Nanobody swaps against an acyl carrier protein

The target is an acyl carrier protein from Alphaproteobacteria: MSSAVDNDLAEIVGLILGREIAPGADLVREDTPGWDSLKNLEIIFAVESAFAVSFTPDEMAAIRSLADIRAKLSPPDAS

The starting nanobody, numbered sequentially along its chain: EVQLVESGGGLVQAGGSLRLSCAASGSGFSTSDVGWYRQAPGKQRVVVASIDSDGSTGYSNSVKGRFTISRDNAKNTVYLQMNSLKPEDTAVYYCWLLTASGSMYWGQGTQVTVSS

This is the structural model for those sequences.
């Protein structure tokens, strides 16, 4: 089941990479042609704008897939 | 650990030129992807240019034909030559570095102001 986050993330990444991405699908940078350093930063900055979040350099370095981006957007339960 | 120090910013009239430099300390520069991004007050961060370890360059559409990125691996330095500057280029410019191991760094930024 896709969420609003999955829909928005797929749209952002699809626009930047120039391909259609299914909401909730995972893409791994190492397996994704065209996801170079420029595209990676474009994706991260677009996510920051779209979701009103900020990534530190350490957080950006940990991002290697869409799943990693989703994890930042869905912080762990703080209970 | 890598530290990045930007320099070369300043005030320039529209149509002018500036050259930014970014010196990297630490190891691994020659195998790293490096580049520049900028942020104007109240606006999102915007990628400007990249140059990867094999010398391949990328530019945002807003700067293509006006800006040139280059690197000098012997000096651990990346440069951004900015020509035909416009007021919308006004921002703090940050260099960034992505190591081969996947670590990401950026510096404190250098202010570029383009007056009309």
């Amino acid at each position: 089941m896709s969420s609003a986050v999955d829909n928005d993330l797929a749209e952002i990444v699809g626009l930047i990479l120039g391909r259609e991405i299914a909401p909730g699908a995972d893409l791994v940078r190492e397996d994704t042609p065209g996801w170079d350093s420029l595209k990676n930063l474009e994706i991260i900055f677009a996510v920051e704008s779209a979701f009103a979040v900020s990534f530190t350099p350490d957080e950006m370095a940990a991002i290697r897939s869409l799943a990693d981006i989703r994890a930042k957007l869905s912080p762990p339960d703080a209970s | 650990e890598v530290q990045l120090v930007e320099s070369g910013g300043g005030l320039v009239q529209a149509g002018g030129s500036l050259r930014l430099s970014c010196a990297a300390s630490g190891s691994g520069f020659s195998t790293s992807d490096v580049g520049w991004y900028r942020q104007a007050p109240g606006k999102q961060r915007v990628v400007v240019a990249s140059i990867d370890s094999d010398g391949s360059t990328g530019y945002s559409n807003s700067v293509k034909g006006r800006f040139t990125i280059s690197r000098d691996n012997a000096k651990n330095t990346v440069y951004l030559q900015m020509n035909s500057l416009k007021p919308e280029d006004t921002a703090v410019y940050y260099c960034w570095l992505l190591t081969a191991s996947g670590s990401m760094y950026w510096g404190q930024g250098t202010q570029v102001t383009v007056s009309s």

All structures and binding changes here are computed predictions, not measurements.

1. The binder takes Trp96→Val and Ser103→Leu, both in CDR3, and the predicted result is weaker binding. Trp96 lies against the target's Ser37 and Leu41, while Ser103 only grazes its Ala61. The mutant cannot be placed reliably, so losing the large ring is only a suspected cause. The starting design remains the template, our best so far.

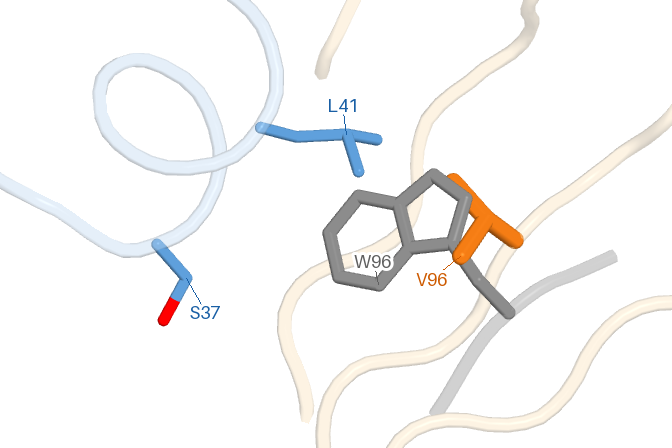
Trp96→Val near target Ser37 and Leu41, with the old side chain gray, the new one orange and target residues blue. Here and below, any dashes link polar atoms that lie close in one sampled model; the text counts only contacts that most of the models share.

2. Put simply, Leu98→Val with Gly102→Ala in CDR3 should leave the binder sticking about as before. Val98 gives up faint contacts with the target's Arg29 and Ser37, and Ala102 merely brushes its Ala61, as glycine did. Neither swap is kept.

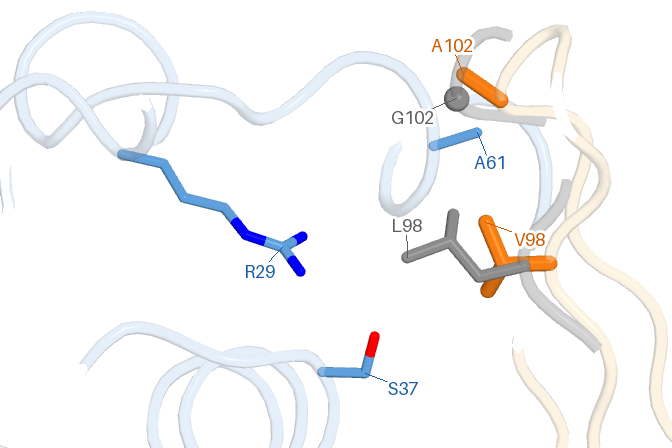
Leu98→Val and Gly102→Ala, with target Arg29, Ser37 and Ala61.

3. Applied to the template, Met104→Phe in CDR3 is predicted to be roughly neutral. The ring covers the same target patch as methionine, Leu41, Pro57 and Met60, which seems to accept either greasy side chain. Met104 stays.

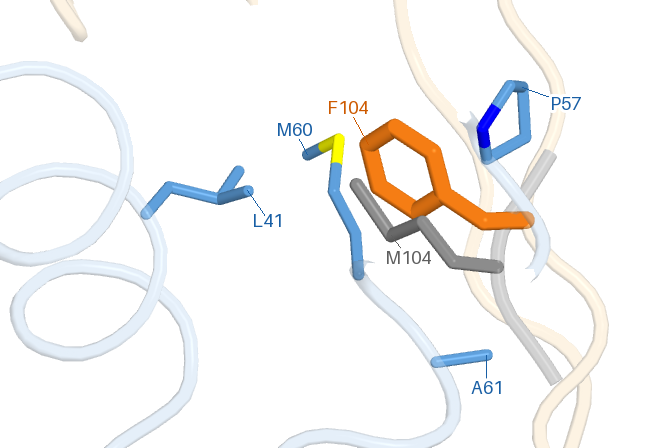
Met104→Phe beside target Leu41, Pro57, Met60 and Ala61.

4. Now Gly102→Arg accompanies Met104→Phe, with no net effect on predicted binding. Arg102 forms a salt bridge with the target's Glu30 but approaches its positive Arg64, so the charges may offset. Phe104 trades target Pro57 for Ala61, and the binder's Gln44 loses its hydrogen bond to target Ser49. The template is unchanged.

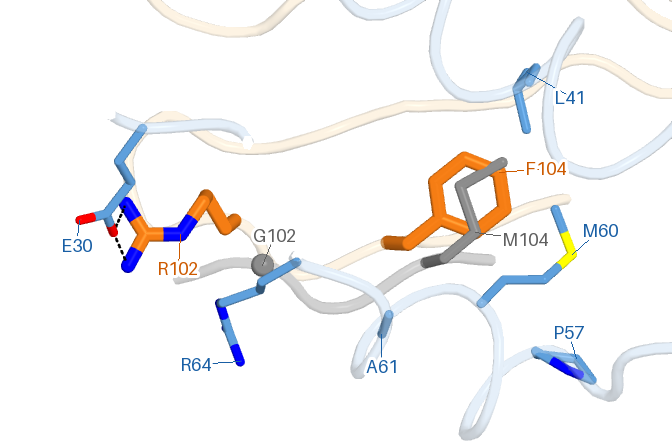
Gly102→Arg and Met104→Phe, with target Glu30, Leu41, Pro57, Met60, Ala61 and Arg64.

5. With Leu98→Ile, the binder is expected to hold about as tightly as before. Isoleucine only skims the target's Ser37, and the binder's Trp96 stops packing on that serine. Reshaping an aliphatic side chain here appears to achieve little, and Leu98 stays.

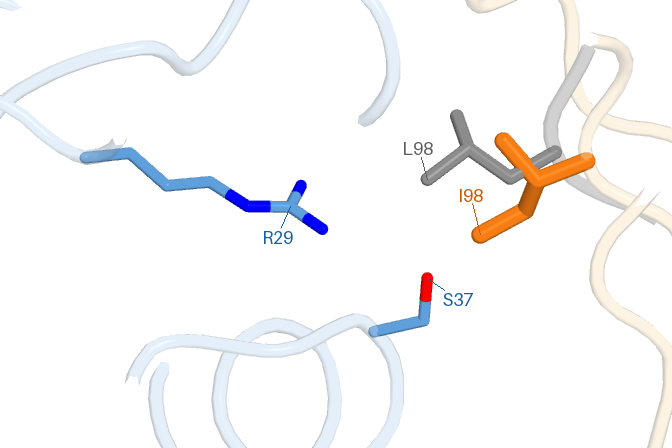
Leu98→Ile near target Arg29 and Ser37.

6. On the template, Trp96→Leu strongly disfavors predicted binding. No dependable pose emerges, so we cannot inspect the new contacts. Since this swap is alone, I infer that hydrophobicity is not enough, and that the target's Ser37 and Leu41 need tryptophan's broad face. Trp96 is retained.

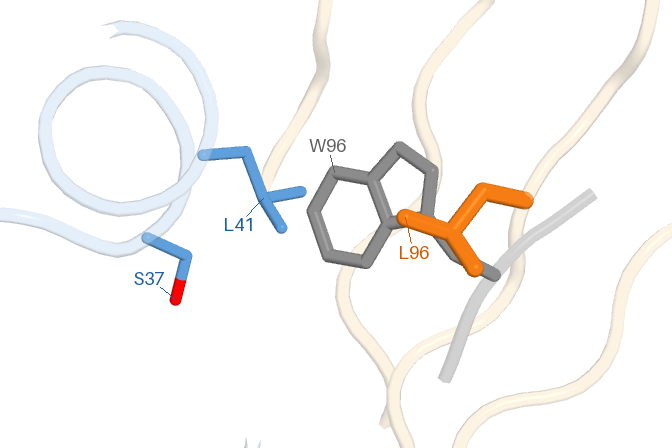
Trp96→Leu, with target Ser37 and Leu41.

7. The binder receives Asp52→Glu in CDR2 and Leu98→Phe, and predicted binding improves. Asp52 had no consistent contact, but glutamate, one carbon longer, hydrogen bonds to the backbone of target Ser37, despite the nearby negative Asp36. Phe98 exchanges leucine's glancing contacts for packing on target Ala61. Either could supply the gain, and this mutant becomes the template.

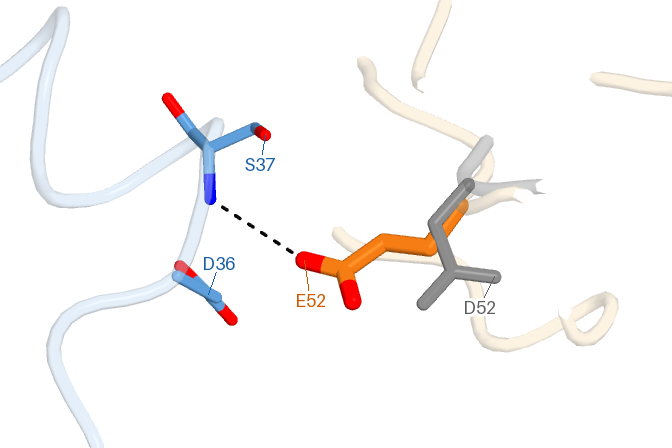
Asp52→Glu beside target Asp36 and Ser37.

8. In short, Trp96→Val alone should make this template stick less tightly. Valine loses the target's Ser37 and scarcely reaches its Leu41. The binder's Phe98 moves from target Ala61 to Ser37, its Asp33 stops packing on Ser37, and its Glu52 loses the backbone hydrogen bond. Tryptophan seems to organize its neighbors too, and it stays.

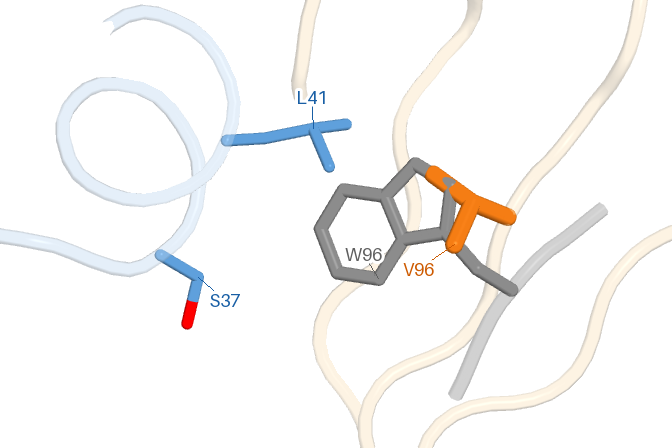
Trp96→Val on the Glu52/Phe98 template, with target Ser37 and Leu41.

9. Introduced together, Asp33→Gln in CDR1 and Trp96→Phe disfavor binding in the model. Gln33 still hydrogen bonds to target Ser37, adds a bond to its backbone and packs on Asp36 instead. Phe96 keeps target Leu41 but not Ser37. Again the binder's Phe98 leaves Ala61 for Ser37 and its Glu52 loses the backbone bond. That echo of the valine mutant suggests the smaller ring matters, though the swaps are not separated. Both are dropped.

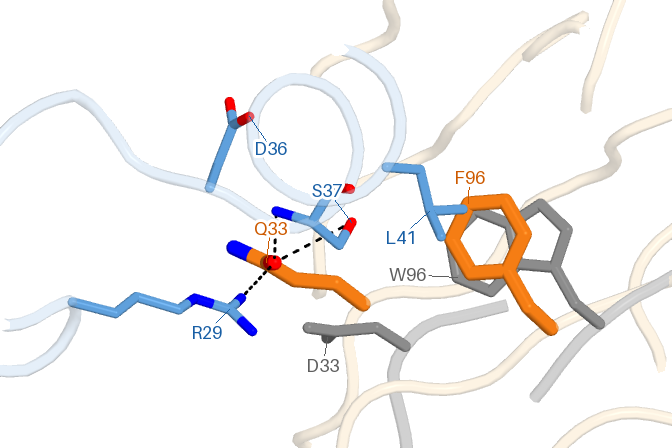
Asp33→Gln and Trp96→Phe, with target Arg29, Asp36, Ser37 and Leu41.

10. We next have Ser50→Tyr in CDR2 with Trp96→Ala, and a large predicted impairment follows. Ser50 sits against the target's Leu38, where tyrosine may be too bulky, while alanine removes the ring covering its Ser37 and Leu41. With no trustworthy pose, I cannot divide the blame. The template stands.

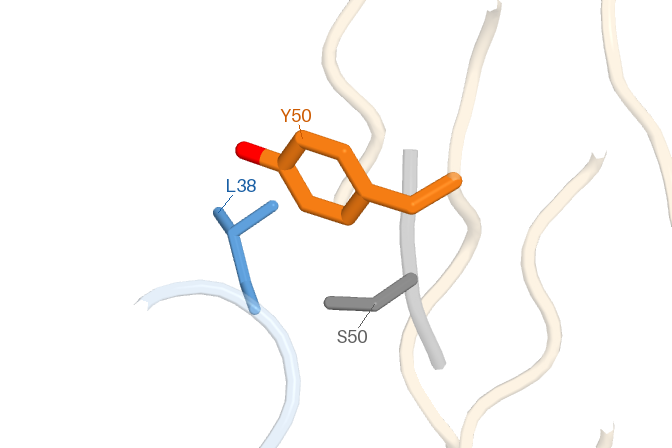
Ser50→Tyr next to target Leu38.

11. Put plainly, Gly58→Asp in CDR2 is predicted to make the binder stick more tightly. Glycine hardly meets the target's Leu38, whereas aspartate packs on Asp36 and Leu38 and forms a salt bridge with Lys39. The binder's Glu52 also gains another hydrogen bond to target Ser37. These gains apparently outweigh any repulsion from Asp36, and Asp58 joins the template.

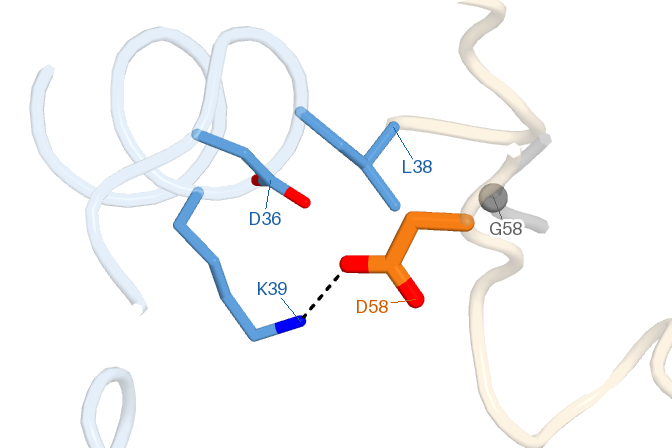
Gly58→Asp with target Asp36, Leu38 and Lys39.

12. Applied to this template, Asp58→Leu with Phe98→Ile heavily disfavors predicted binding. The pose shifts, and Leu58, without the salt bridge or packing, only brushes target Glu42. Ile98 packs on target Ser37, whereas Phe98 in this template just grazes Asn40. The binder's Arg45 gains a hydrogen bond to the backbone of target Phe55, but its Gln44 and Glu52 each lose one, and its Val47 leaves target Leu38. An anchor may have gone, and neither swap is kept.

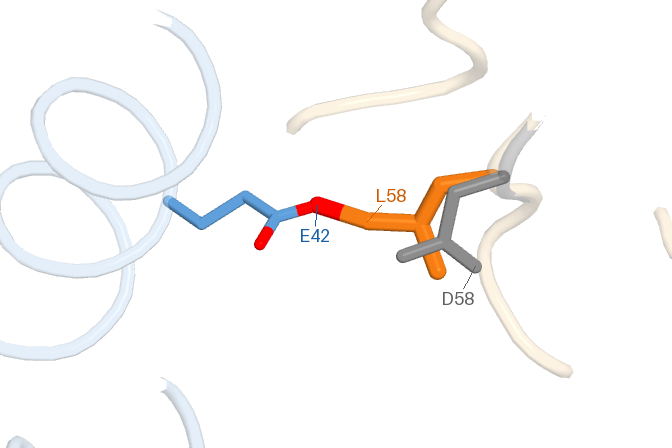
Asp58→Leu near target Glu42, with the old binder laid onto the new pose.

13. The single change Asp33→Thr brings a large impairment in computed binding. Aspartate packs on and hydrogen bonds to target Ser37, while threonine makes no lasting contact. The binder's Glu52 also loses both bonds to Ser37, and its Asp58 comes off target Asp36. The short, branched side chain probably cannot support this polar network, so Asp33 stays.

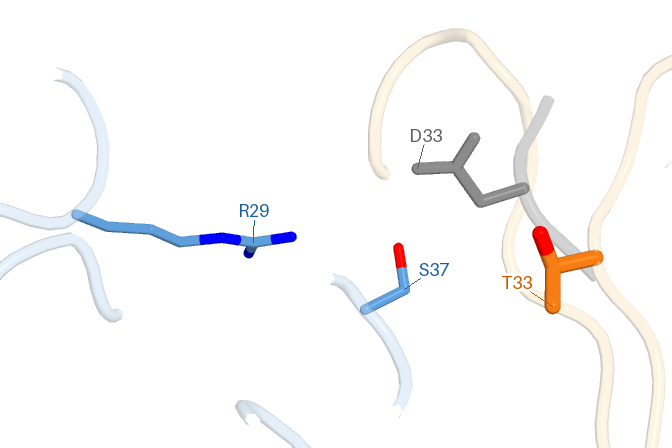
Asp33→Thr near target Arg29 and Ser37.

14. With Gly102→Pro and Met104→Phe, the binder is expected to grip more tightly. Proline packs on target Ala61, where glycine only skimmed Ala61 and Arg64, and may also stiffen CDR3. Phe104 adds target Pro57 to Leu41 and Met60, although the binder's Trp106 loses Met60. Phe104 alone was neutral earlier, which hints at proline or the combination, but that was a different template. Both swaps are carried forward.

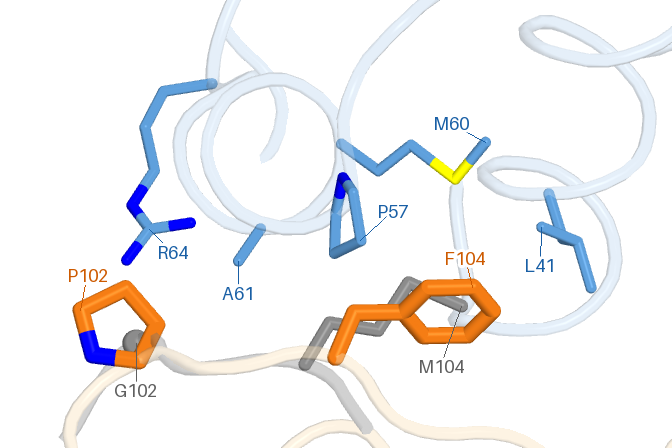
Gly102→Pro and Met104→Phe, with target Leu41, Pro57, Met60, Ala61 and Arg64.

15. On the new template, Ser50→Arg with Glu52→Ser strongly disfavors modelled binding. Arg50 keeps target Leu38 and forms a salt bridge with Asp36, but Ser52 loses glutamate's hydrogen bonds to target Ser37. The binder's Asp58 gives up its Lys39 salt bridge and Asp36 packing, and its Trp96 comes off Leu38. The new charge pair and some added packing elsewhere seem poor compensation, and the mutant is set aside.

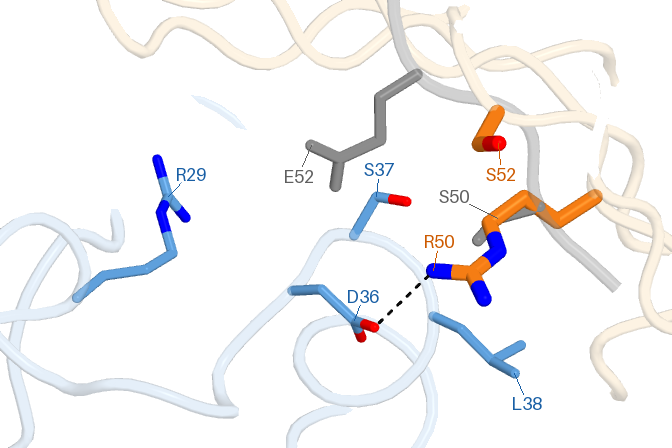
Ser50→Arg and Glu52→Ser, with target Arg29, Asp36, Ser37 and Leu38.

16. The binder is changed by Tyr59→Asp in CDR2, with essentially no predicted effect. Both side chains make only marginal contact with target Leu38, which probably explains why such different chemistry is tolerated. Tyr59 stays.

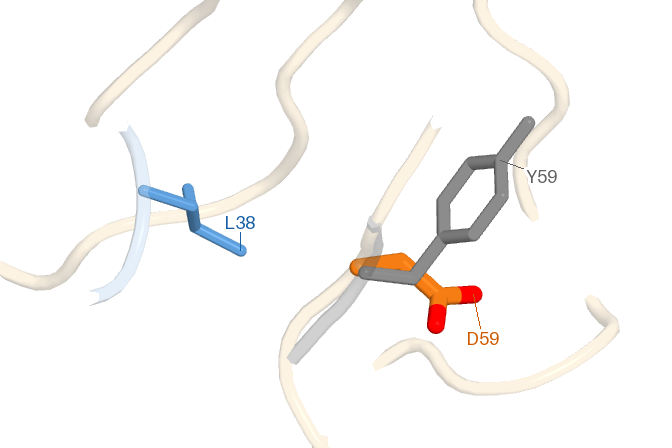
Tyr59→Asp near target Leu38.

17. Simply put, Asp58→Leu with Phe104→Met should loosen the binder's hold. Leu58 still packs on target Asp36 and Leu38 but cannot pair with Lys39, and Met104 loses target Met60, which the binder's Trp106 picks up. The binder's Ser50 and Glu52 gain contacts with Ser37, while its Asp33 loses the hydrogen bond there and its Trp96 leaves Leu38. I suspect the missing salt bridge, though neither swap is isolated. The template is retained.

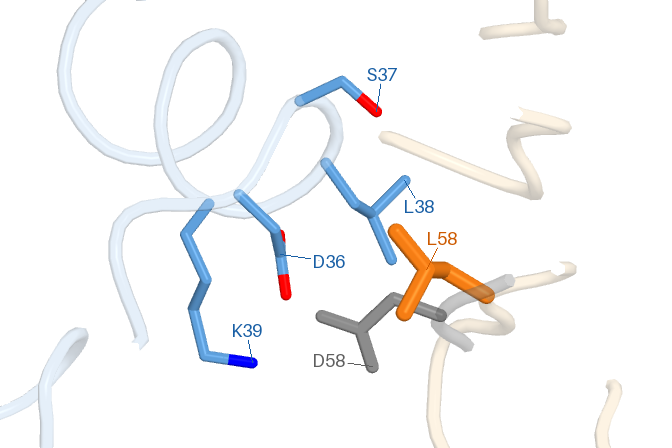
Asp58→Leu with target Asp36, Ser37, Leu38 and Lys39.

18. Applied together, Ser50→Ile and Glu52→Ile sharply disfavor predicted binding. Ile50 packs on target Ser37 as well as Leu38, but Ile52 has no stable contact and cannot replace glutamate's hydrogen bonds. The binder's Asp58 slips off target Asp36 and its Trp96 off Leu38. Extra hydrophobic bulk seems a poor trade at this polar site, and both swaps are discarded.

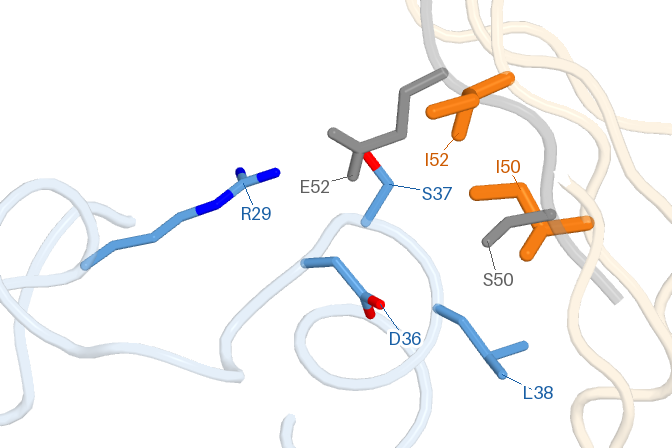
Ser50→Ile and Glu52→Ile, with target Arg29, Asp36, Ser37 and Leu38.

The best design is mutant 14, carrying Asp52→Glu, Gly58→Asp, Leu98→Phe, Gly102→Pro and Met104→Phe. It is predicted to bind far better than the start, with moderate confidence in the modelled interface.

Its sequence is: EVQLVESGGGLVQAGGSLRLSCAASGSGFSTSDVGWYRQAPGKQRVVVASIESDGSTDYSNSVKGRFTISRDNAKNTVYLQMNSLKPEDTAVYYCWLFTASPSFYWGQGTQVTVSS

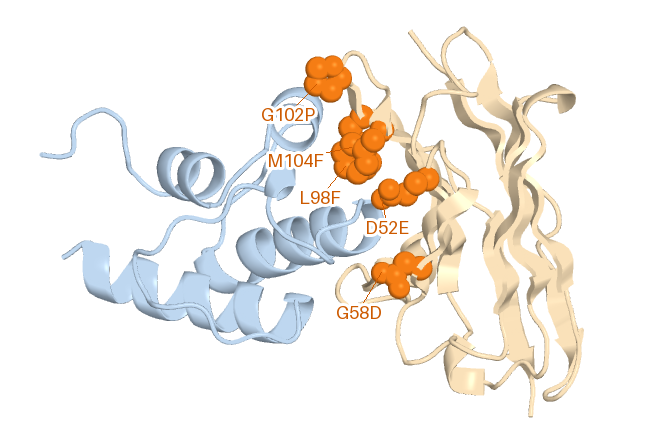
The final complex, with the target pale blue, the binder pale orange and side chains that differ from the start as orange spheres.

Against the target's stretch from Asp36 to Lys39, the predictions favor well-placed carboxylates. The binder's Asp33 and Glu52 hydrogen bond to Ser37, and its Asp58 pairs with Lys39, even with the target's own Asp36 close by.

Beside this, they favor Trp96 on the binder, covering target Ser37, Leu38 and Leu41. Nonpolar rings at binder positions 98, 102 and 104 (Phe, Pro and Phe) cover the target's Leu41, Pro57, Met60 and Ala61, although each entered as part of a pair. The framework completes the interface, untested by swaps: its Tyr37, Arg45 and Val47 surround target Phe45, its Arg45 also pairs with Glu48, its Gln44 bonds to Ser49, and its Trp106 rests on Pro57.

The predictions argue against shrinking the binder's Trp96 or putting threonine at position 33. Enlarging its Ser50, replacing Glu52 with serine or isoleucine, and putting leucine at 58 also fare badly, though only ever alongside another swap. A new salt bridge or extra packing is not favored when it comes at the cost of the network around the target's Ser37.